A binder for this site must cover a helical surface where greasy methionines and small residues sit among arginines, acids and amides. The problem is to bury the nonpolar patches without stranding polar groups that would otherwise bond to water. The target is a Rhizobium protein annotated as signal recognition particle, possibly a single domain of it, and the binder is an antibody Fv.

Target sequence: MRLLLGALLVMAAGGTSFAQDFNQKDFMLANEAGQIIGSADLCGYKLDDAKLTAFMENTIANLDDTSRMHFTNARGAQVQLAKMMSDTERKAQCALQAKLAQKYGLTP

Starting Fv: VH: QVQLQQPGTELVKPGASVKLSCKASGYTSTVYYDHWVKQRPGQGLEWIGHIFAKKGSANYNEKFKRMATLTVDKSSSTAYMQLSSLTSEDSAVYYCARADELGDPDKQYWGQGTSVTVSS VL: EIQMTQTTSSLSASLGDRVTISCRASQDINFMLNWYQQKPDGTVKLLIYYASLLGSGVPSRFSGSGSGTDYSLTISNLEQEDIATYFCQQFKSLPLTFGGGTKLEIK

The predicted pose of the binder on its target:
Amino acid sequence: MRLLLGALLVMAAGGTSFAQDFNQKDFMLANEAGQIIGSADLCGYKLDDAKLTAFMENTIANLDDTSRMHFTNARGAQVQLAKMMSDTERKAQCALQAKLAQKYGLTP
Amino acid sequence: QVQLQQPGTELVKPGASVKLSCKASGYTSTVYYDHWVKQRPGQGLEWIGHIFAKKGSANYNEKFKRMATLTVDKSSSTAYMQLSSLTSEDSAVYYCARADELGDPDKQYWGQGTSVTVSS
Amino acid sequence: EIQMTQTTSSLSASLGDRVTISCRASQDINFMLNWYQQKPDGTVKLLIYYASLLGSGVPSRFSGSGSGTDYSLTISNLEQEDIATYFCQQFKSLPLTFGGGTKLEIK
Repeated sequence: MRLLLGALLVMAAGGTSFAQDFNQKDFMLANEAGQIIGSADLCGYKLDDAKLTAFMENTIANLDDTSRMHFTNARGAQVQLAKMMSDTERKAQCALQAKLAQKYGLTP
Repeated sequence: QVQLQQPGTELVKPGASVKLSCKASGYTSTVYYDHWVKQRPGQGLEWIGHIFAKKGSANYNEKFKRMATLTVDKSSSTAYMQLSSLTSEDSAVYYCARADELGDPDKQYWGQGTSVTVSS
Repeated sequence: EIQMTQTTSSLSASLGDRVTISCRASQDINFMLNWYQQKPDGTVKLLIYYASLLGSGVPSRFSGSGSGTDYSLTISNLEQEDIATYFCQQFKSLPLTFGGGTKLEIK
């Protein structure tokens, strides 16, 4: 029952900005976008190069440093997280990420 | 082809400052970090800091914060590092590296390094 | 600050050999680790990012593995061009830190 705690881990990590103006919305966006982009190859869905470039320039670049670092970490973690999932969990996660990629306008 | 161009050699006197340049060509993204790395002769690599080019915001290794200042000129795609109050301990090769950890984390571009020699 | 340790500072091997270079972090870095190759002329290149993913244009004879605090770089079928110094580097937290390097020589 591991983990929808991805969102909980984000909330626990949110304490890292306690002395700063932590933007929870930006951090959660970074986490979700990192998962979508980091899951594309392992889940077998495609991202459109031009749309991805625009998203990086218009959305990710405007986050604070903490959220951009988290985006990088979340993206890179997806392969390792998938190794810890059952086949059923991985299939469900990939279906979700593929749907979110469409919602974010990142697919062809 | 992306290239980071650095001057090959700088000779400076103790107590002086130097401004090292790193000019990119062939790079088209506006979202990237430029990193600076020090290597003393026969030694390992030390991270000095990085700058997020779009915002001009820098983070420094505390070890170098009092002597290094990072800037960018986006119009010429050139990153700069100013080193101040140099001593012989600052004689080293200084690399710049451009990394798009956000877009293309599998790609990094490194300059050939500038050899700074501090001697009287 | 996270310390990165490469206990082997130099290593000799023959062409065609399989070599493994170790790297240890002072705390859990959760796969947030790169490997770099520095050629004798000073040229630096990303080999491995995120502990196990190949950098752009890197031959498949390079591979990375590990978890937690313990990571390694493996070079199979060693070639003459692999004469270099190899550095690990963590990016879990600032400041970014490198291992001391492992110099690889071919007999």

Every structure and outcome here comes from computer prediction and an assessment of the modelled interface, not from measurement. Binder residues carry HC or LC for the heavy or light chain, and unlabelled residues belong to the target. Numbering runs sequentially along each chain. Each step is compared with the parent, the best design so far.

The first step is G to T at HC position 103, in CDR-H3, where glycine only grazes the target's R75. The mutation is computed to be favorable and enters the parent. Threonine rests against M56, and HC S57 gains a hydrogen bond to D65. The added side chain probably covers nonpolar surface that glycine leaves open.

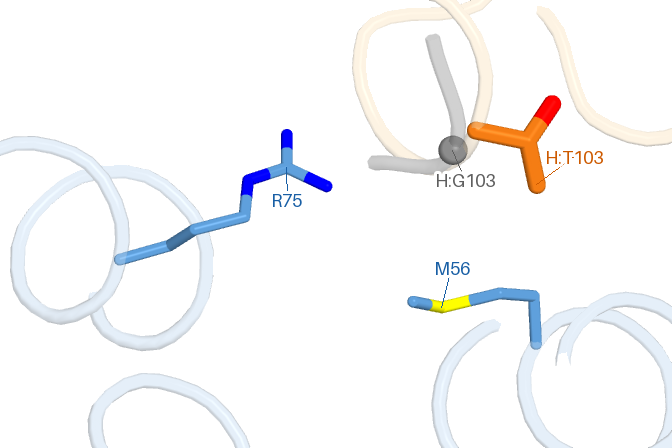
G to T at HC position 103 near M56 and R75, with the old side chain gray, the new one orange and target residues blue. Dashes in these pictures mark polar contacts in a single prediction; the discussion ignores those that don't recur across predictions.

Step 2 combines T to R at HC position 30, S to H at HC position 57 and Y to M at LC position 50. HC T30 hydrogen-bonds to E57, HC S57 to D65 and R68, and LC Y50 to the T72 backbone while lying over G76. Predicted affinity is about the same, so the parent stays. Those hydrogen bonds disappear, though methionine keeps the G76 contact and a bond from its backbone to Q80. The contacts do not explain why the losses cost so little.

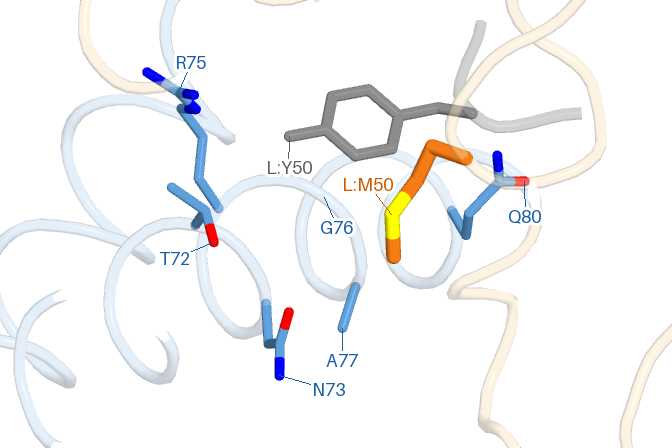
Y to M at LC position 50, with target T72, G76 and Q80.

Step 3 makes E to L at HC position 101, M to I at LC position 32 and L to N at LC position 53. The glutamate bonds to R75 through its backbone, the methionine touches N73, and the leucine touches V79. Predicted affinity is higher, and all three mutations carry forward. HC L101 keeps the backbone bond and adds packing against M56 and R68, while HC L102 shifts from I60 and F71 to M56. LC I32 stays on N73, and LC N53 makes no lasting contact. Better burial of M56 is a plausible cause, although no mutation is isolated.

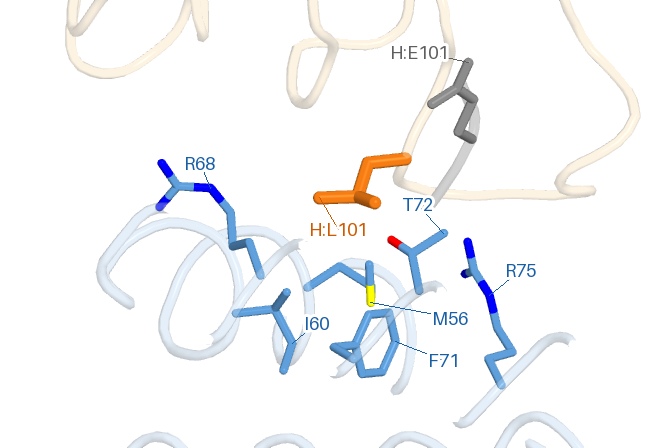
E to L at HC position 101, with target M56, R68 and R75.

Next come V to T at HC position 31, D to F at HC position 34 and I to Q at LC position 32. The valine meets E57 and the isoleucine N73, while the aspartate has no stable target partner. This set is computed to be unfavorable and is dropped. The replacements keep the same contact pattern, but HC T30 loses its bond to E57. Added polarity at packed positions, or a bulky ring disturbing CDR-H1, could be responsible.

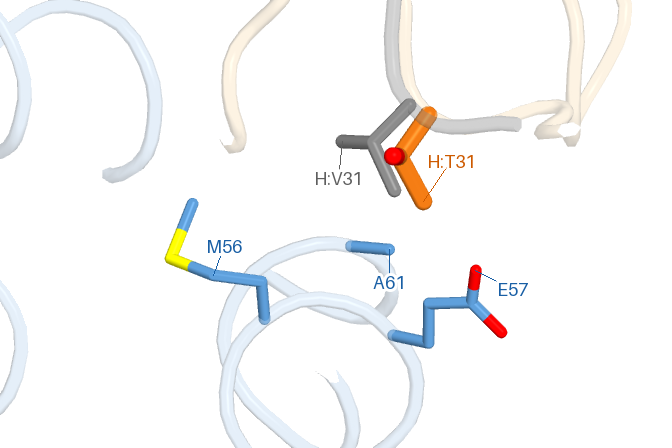
V to T at HC position 31, with target M56, E57 and A61.

Step 5 pairs F to L at HC position 52 with F to G at LC position 91. The HC ring lies against A61 and R68, whereas the LC ring only brushes M69 and N73. The pair lowers predicted affinity. HC L52 reaches R68 but not A61, and LC G91 remains peripheral, which suggests that the lost A61 packing matters.

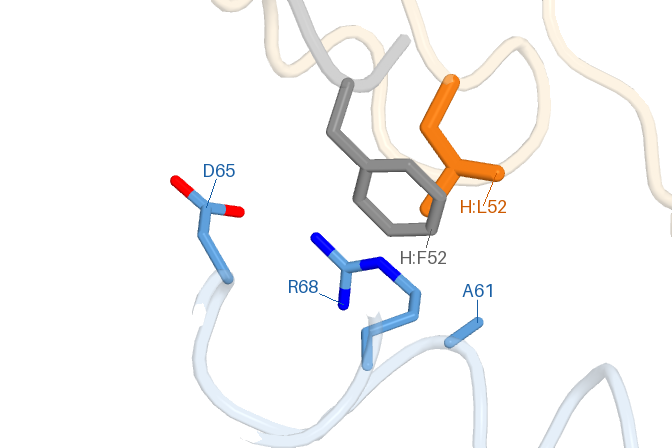
F to L at HC position 52, with target A61, D65 and R68.

Step 6 tries F to D at HC position 52, Y to T at LC position 50 and S to G at LC position 52. In the parent, HC F52 spans A61 and R68, LC Y50 bonds to the T72 backbone and covers N73 and G76, and LC S52 bonds to Q80. Predicted affinity is far lower. The aspartate forms a salt bridge with R68 but sits near the like-charged D65. Threonine retains only G76, and glycine gives up the Q80 bond. The salt bridge apparently cannot repay the repulsion and lost contacts.

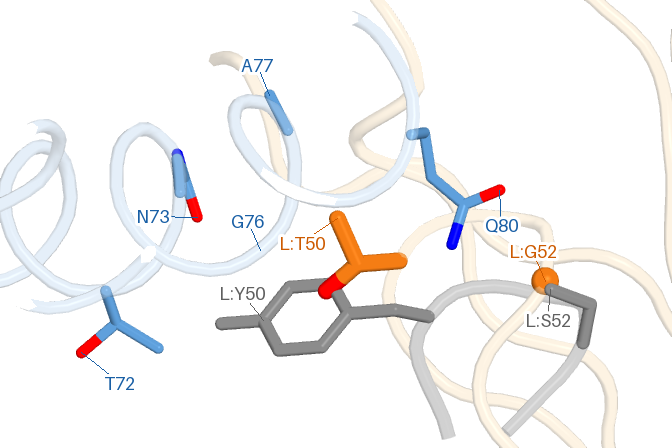
Y to T at LC position 50 and S to G at LC position 52, with target T72, N73, G76 and Q80.

In step 7, F to E at HC position 52 alone replaces the ring that covers A61 and R68. It is computed to be strongly unfavorable. The complex cannot be modelled reliably, so there are no new contacts to interpret. Lost packing and an acid near D65 are reasonable guesses.

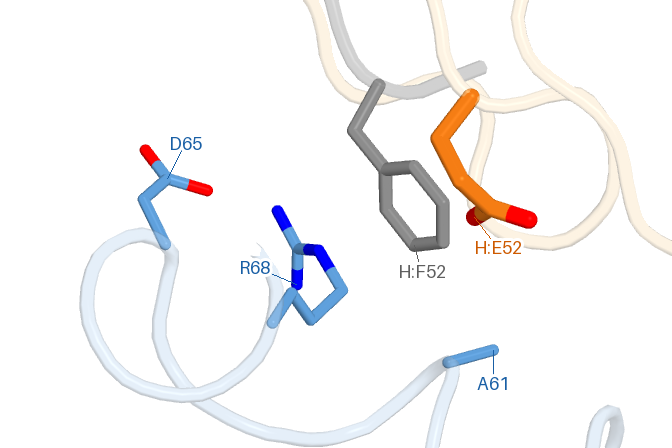
F to E at HC position 52, with target A61, D65 and R68.

Step 8 is Y to H at HC position 33, whose tyrosine hydrogen-bonds to R68. Predicted affinity is lower, and the parent stands. Histidine hardly reaches the arginine, probably because it is too short to put an acceptor where the hydroxyl sits.

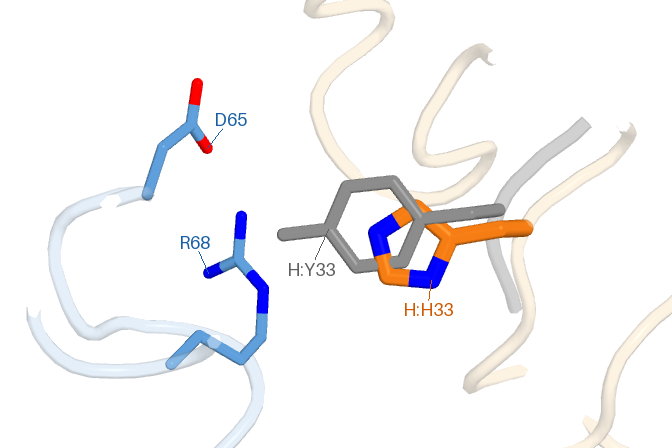
Y to H at HC position 33, with target D65 and R68.

Step 9 joins V to L at HC position 31 with F to G at LC position 91. The valine contacts E57, and the phenylalanine skims M69 and N73. The pair is computed to be favorable and makes the new parent. Leucine reaches M56 as well as E57, and the glycine backbone bonds to N73, although HC T30 loses its E57 bond. Either gain may contribute. Since the same glycine appears in step 5, that loss more likely arises at HC position 52.

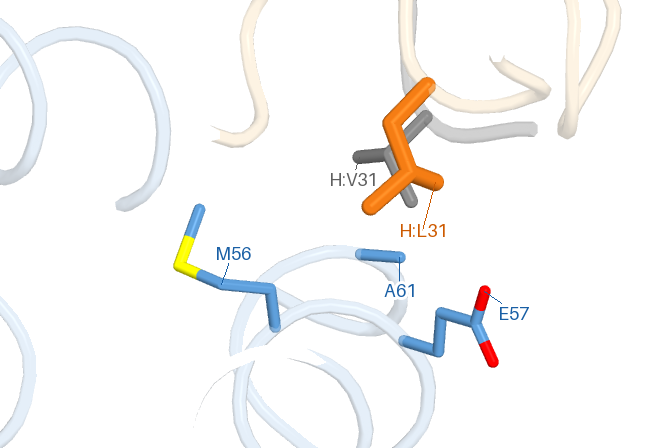
V to L at HC position 31, with target M56, E57 and A61.

Step 10 introduces L to F at HC position 102, which sits against T53 and M56, and K to Y at LC position 92, on the fringe of M69 and N73. Predicted affinity barely moves, and neither is kept. Phenylalanine preserves the packing and adds a backbone bond to R75, while tyrosine touches V10 and bonds to N73 through its backbone. Extra contacts need not yield a better prediction.

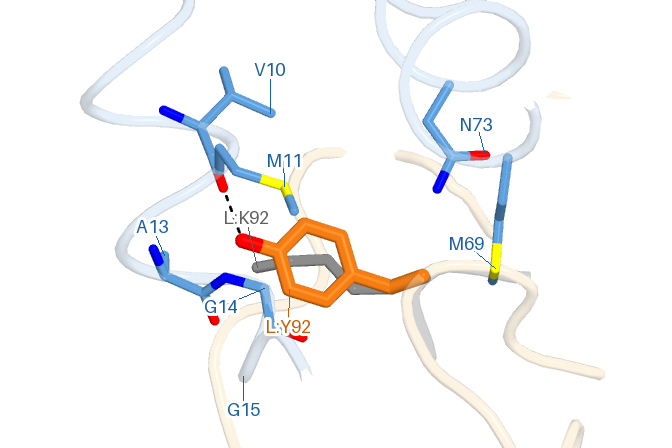
K to Y at LC position 92, with target V10, M69 and N73.

Step 11 makes K to V at HC position 55, L to F at HC position 102 and F to G at LC position 31. The lysine grazes A61 and N62, the leucine covers T53 and M56, and the LC ring spreads across Q80, L81 and M84. The result is a much lower predicted affinity. HC V55 stays marginal and HC F102 behaves as before, but LC G31 uncovers its patch and LC S52 loses its Q80 bond. The glycine is the likeliest cause.

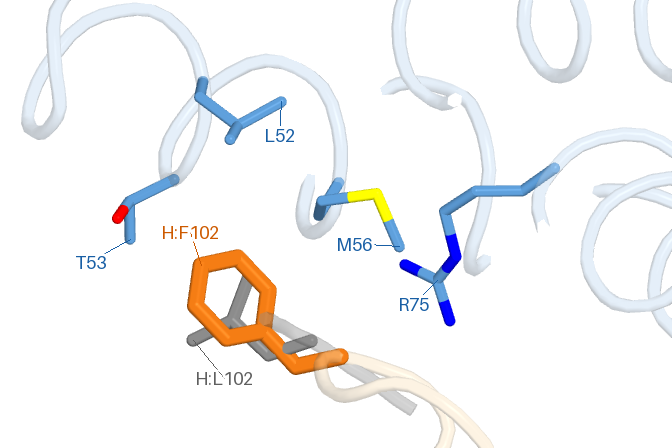
L to F at HC position 102, with target T53, M56 and R75.

Step 12 combines T to I at HC position 30, Y to L at LC position 50 and S to T at LC position 93. HC T30 lightly touches E57, as LC S93 does M69. LC Y50 bonds to N73 and the T72 backbone while covering N73 and G76. The combination is computed to be very unfavorable. Isoleucine settles against E57 and threonine changes little, but leucine keeps only G76. Losing the tyrosine's bonds may explain this, though methionine is tolerated in step 2, in an earlier parent that lacks the N73 bond.

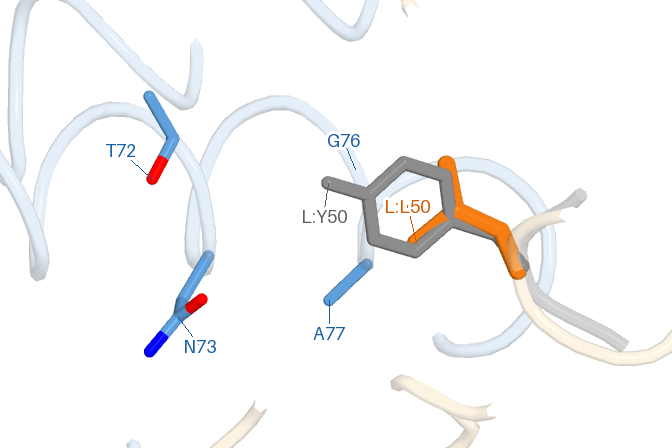
Y to L at LC position 50, with target T72, N73 and G76.

Step 13 alters the HC with F to W at position 52, K to I at position 54 and L to Y at position 102. The phenylalanine contacts A61 and R68, the lysine A61 and the E57 backbone, and the leucine T53 and M56. Predicted affinity falls sharply. Both new rings retain their packing partners, and tryptophan even bonds to the A61 backbone. However, isoleucine loses the E57 bond, and bonds from HC S57, LC Y50 and LC G91 also vanish. Such scattered losses suggest that the whole Fv sits differently.

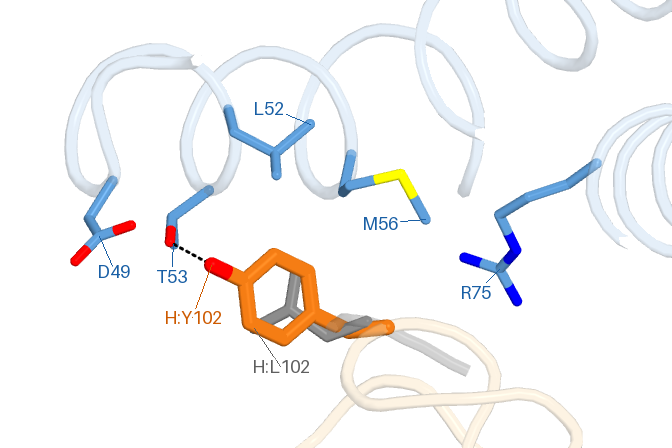
L to Y at HC position 102, with target T53, M56 and R75.

Step 14 brings K to H at HC position 54, L to E at HC position 101 and F to W at LC position 31. The lysine meets E57 and A61, the leucine M56, R68 and R75, and the ring Q80, L81 and M84. The set is computed to be neutral and is not kept. Histidine bonds to N62 instead of E57, glutamate loses the leucine's packing, and tryptophan adds A77. Gains and losses may cancel.

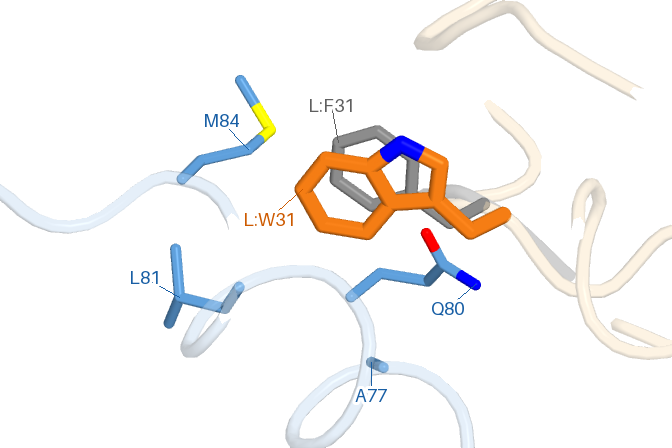
F to W at LC position 31, with target A77, Q80, L81 and M84.

Step 15 tests L to M at HC position 102, F to N at LC position 31 and L to W at LC position 94. The old residues cover T53 and M56, the patch around Q80, and M69, respectively. Predicted affinity holds level, leaving the parent in place. Methionine keeps its partners, asparagine bonds to Q80, and tryptophan covers D65 and M69 while bonding to T66. These new contacts perhaps offset the missing LC F31 ring.

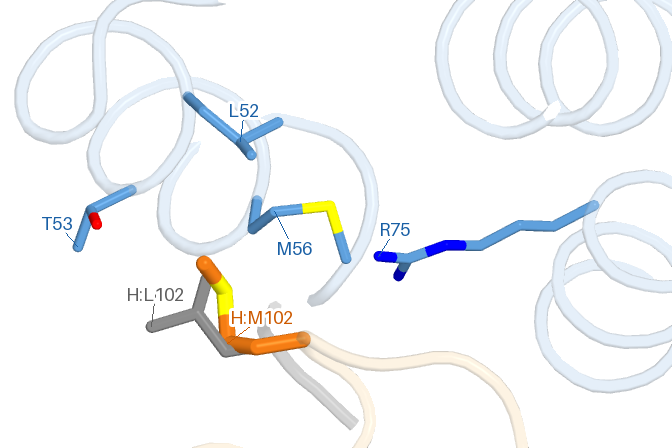
L to M at HC position 102, with target T53, M56 and R75.

Step 16 is L to F at LC position 96, where leucine scarcely meets M69. The computed effect is negligible, so leucine stays. The ring does rest against M69, but HC L102 loses T53, possibly an even trade.

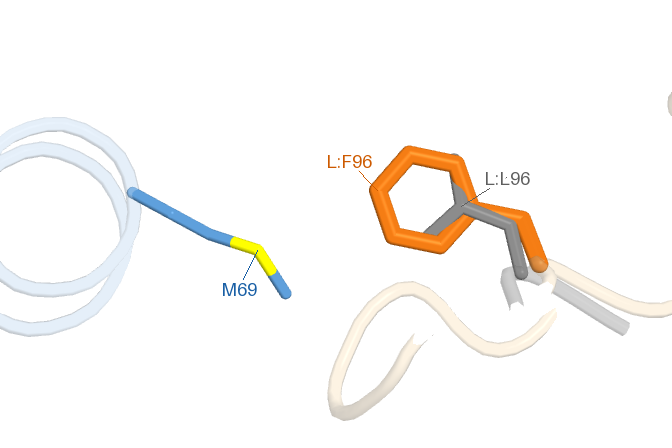
L to F at LC position 96, with target M69.

Step 17 takes K to Y at LC position 92 on its own, replacing a lysine at the edge of M69 and N73. Predicted affinity is essentially unchanged. The tyrosine's backbone bonds to N73 as LC G91 lets go, so one bond seems simply to replace another. Comparison with step 10 implies that L to F at HC position 102 is also about neutral.

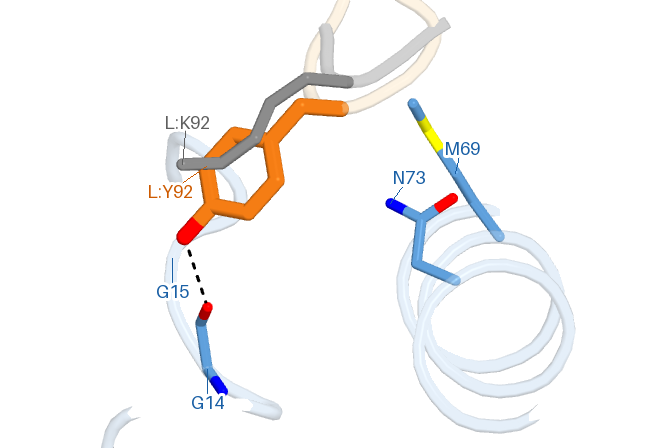
K to Y at LC position 92, with target G14, G15, M69 and N73.

The best design overall is the parent from step 9, whose predicted affinity is far higher than that of the starting Fv. It carries HC L31, HC L101, HC T103, LC I32, LC N53 and LC G91, and its interface is modelled with confidence.

Final Fv: VH: QVQLQQPGTELVKPGASVKLSCKASGYTSTLYYDHWVKQRPGQGLEWIGHIFAKKGSANYNEKFKRMATLTVDKSSSTAYMQLSSLTSEDSAVYYCARADLLTDPDKQYWGQGTSVTVSS VL: EIQMTQTTSSLSASLGDRVTISCRASQDINFILNWYQQKPDGTVKLLIYYASNLGSGVPSRFSGSGSGTDYSLTISNLEQEDIATYFCQQGKSLPLTFGGGTKLEIK

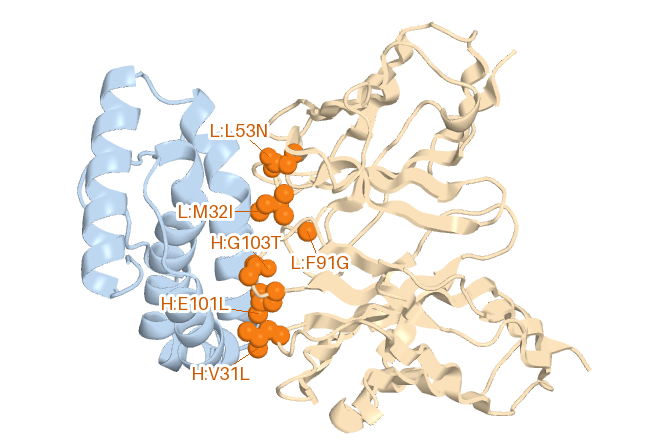
The final complex, with the target pale blue, the binder pale orange and side chains that differ from the start as orange spheres.

Against this target, the predictions favor nonpolar cover for M56, supplied by leucines at HC positions 31, 101 and 102, along with threonine over glycine at HC position 103. Around A61 and R68 they favor the phenyl ring of HC F52 and the hydrogen-bonding reach of HC Y33. Polar partners complete that region, with HC K54 at the E57 backbone and HC S57 and HC N59 at D65.

Further along the target, the favored arrangement places LC Y50 over N73 and G76, LC I32 and the LC G91 backbone at N73, and LC S52 at Q80. A hydrophobic side chain at LC position 94 covers M69. LC position 31 appears to need a side chain that engages the Q80 region, by aromatic packing or perhaps a hydrogen bond.

The predictions most clearly disfavor an acid at HC position 52, despite the nearby arginine, and histidine at HC position 33. With less certainty, because the mutations come in groups, they also disfavor leucine or tryptophan at HC position 52, isoleucine at HC position 54, glycine at LC position 31, and threonine or leucine at LC position 50.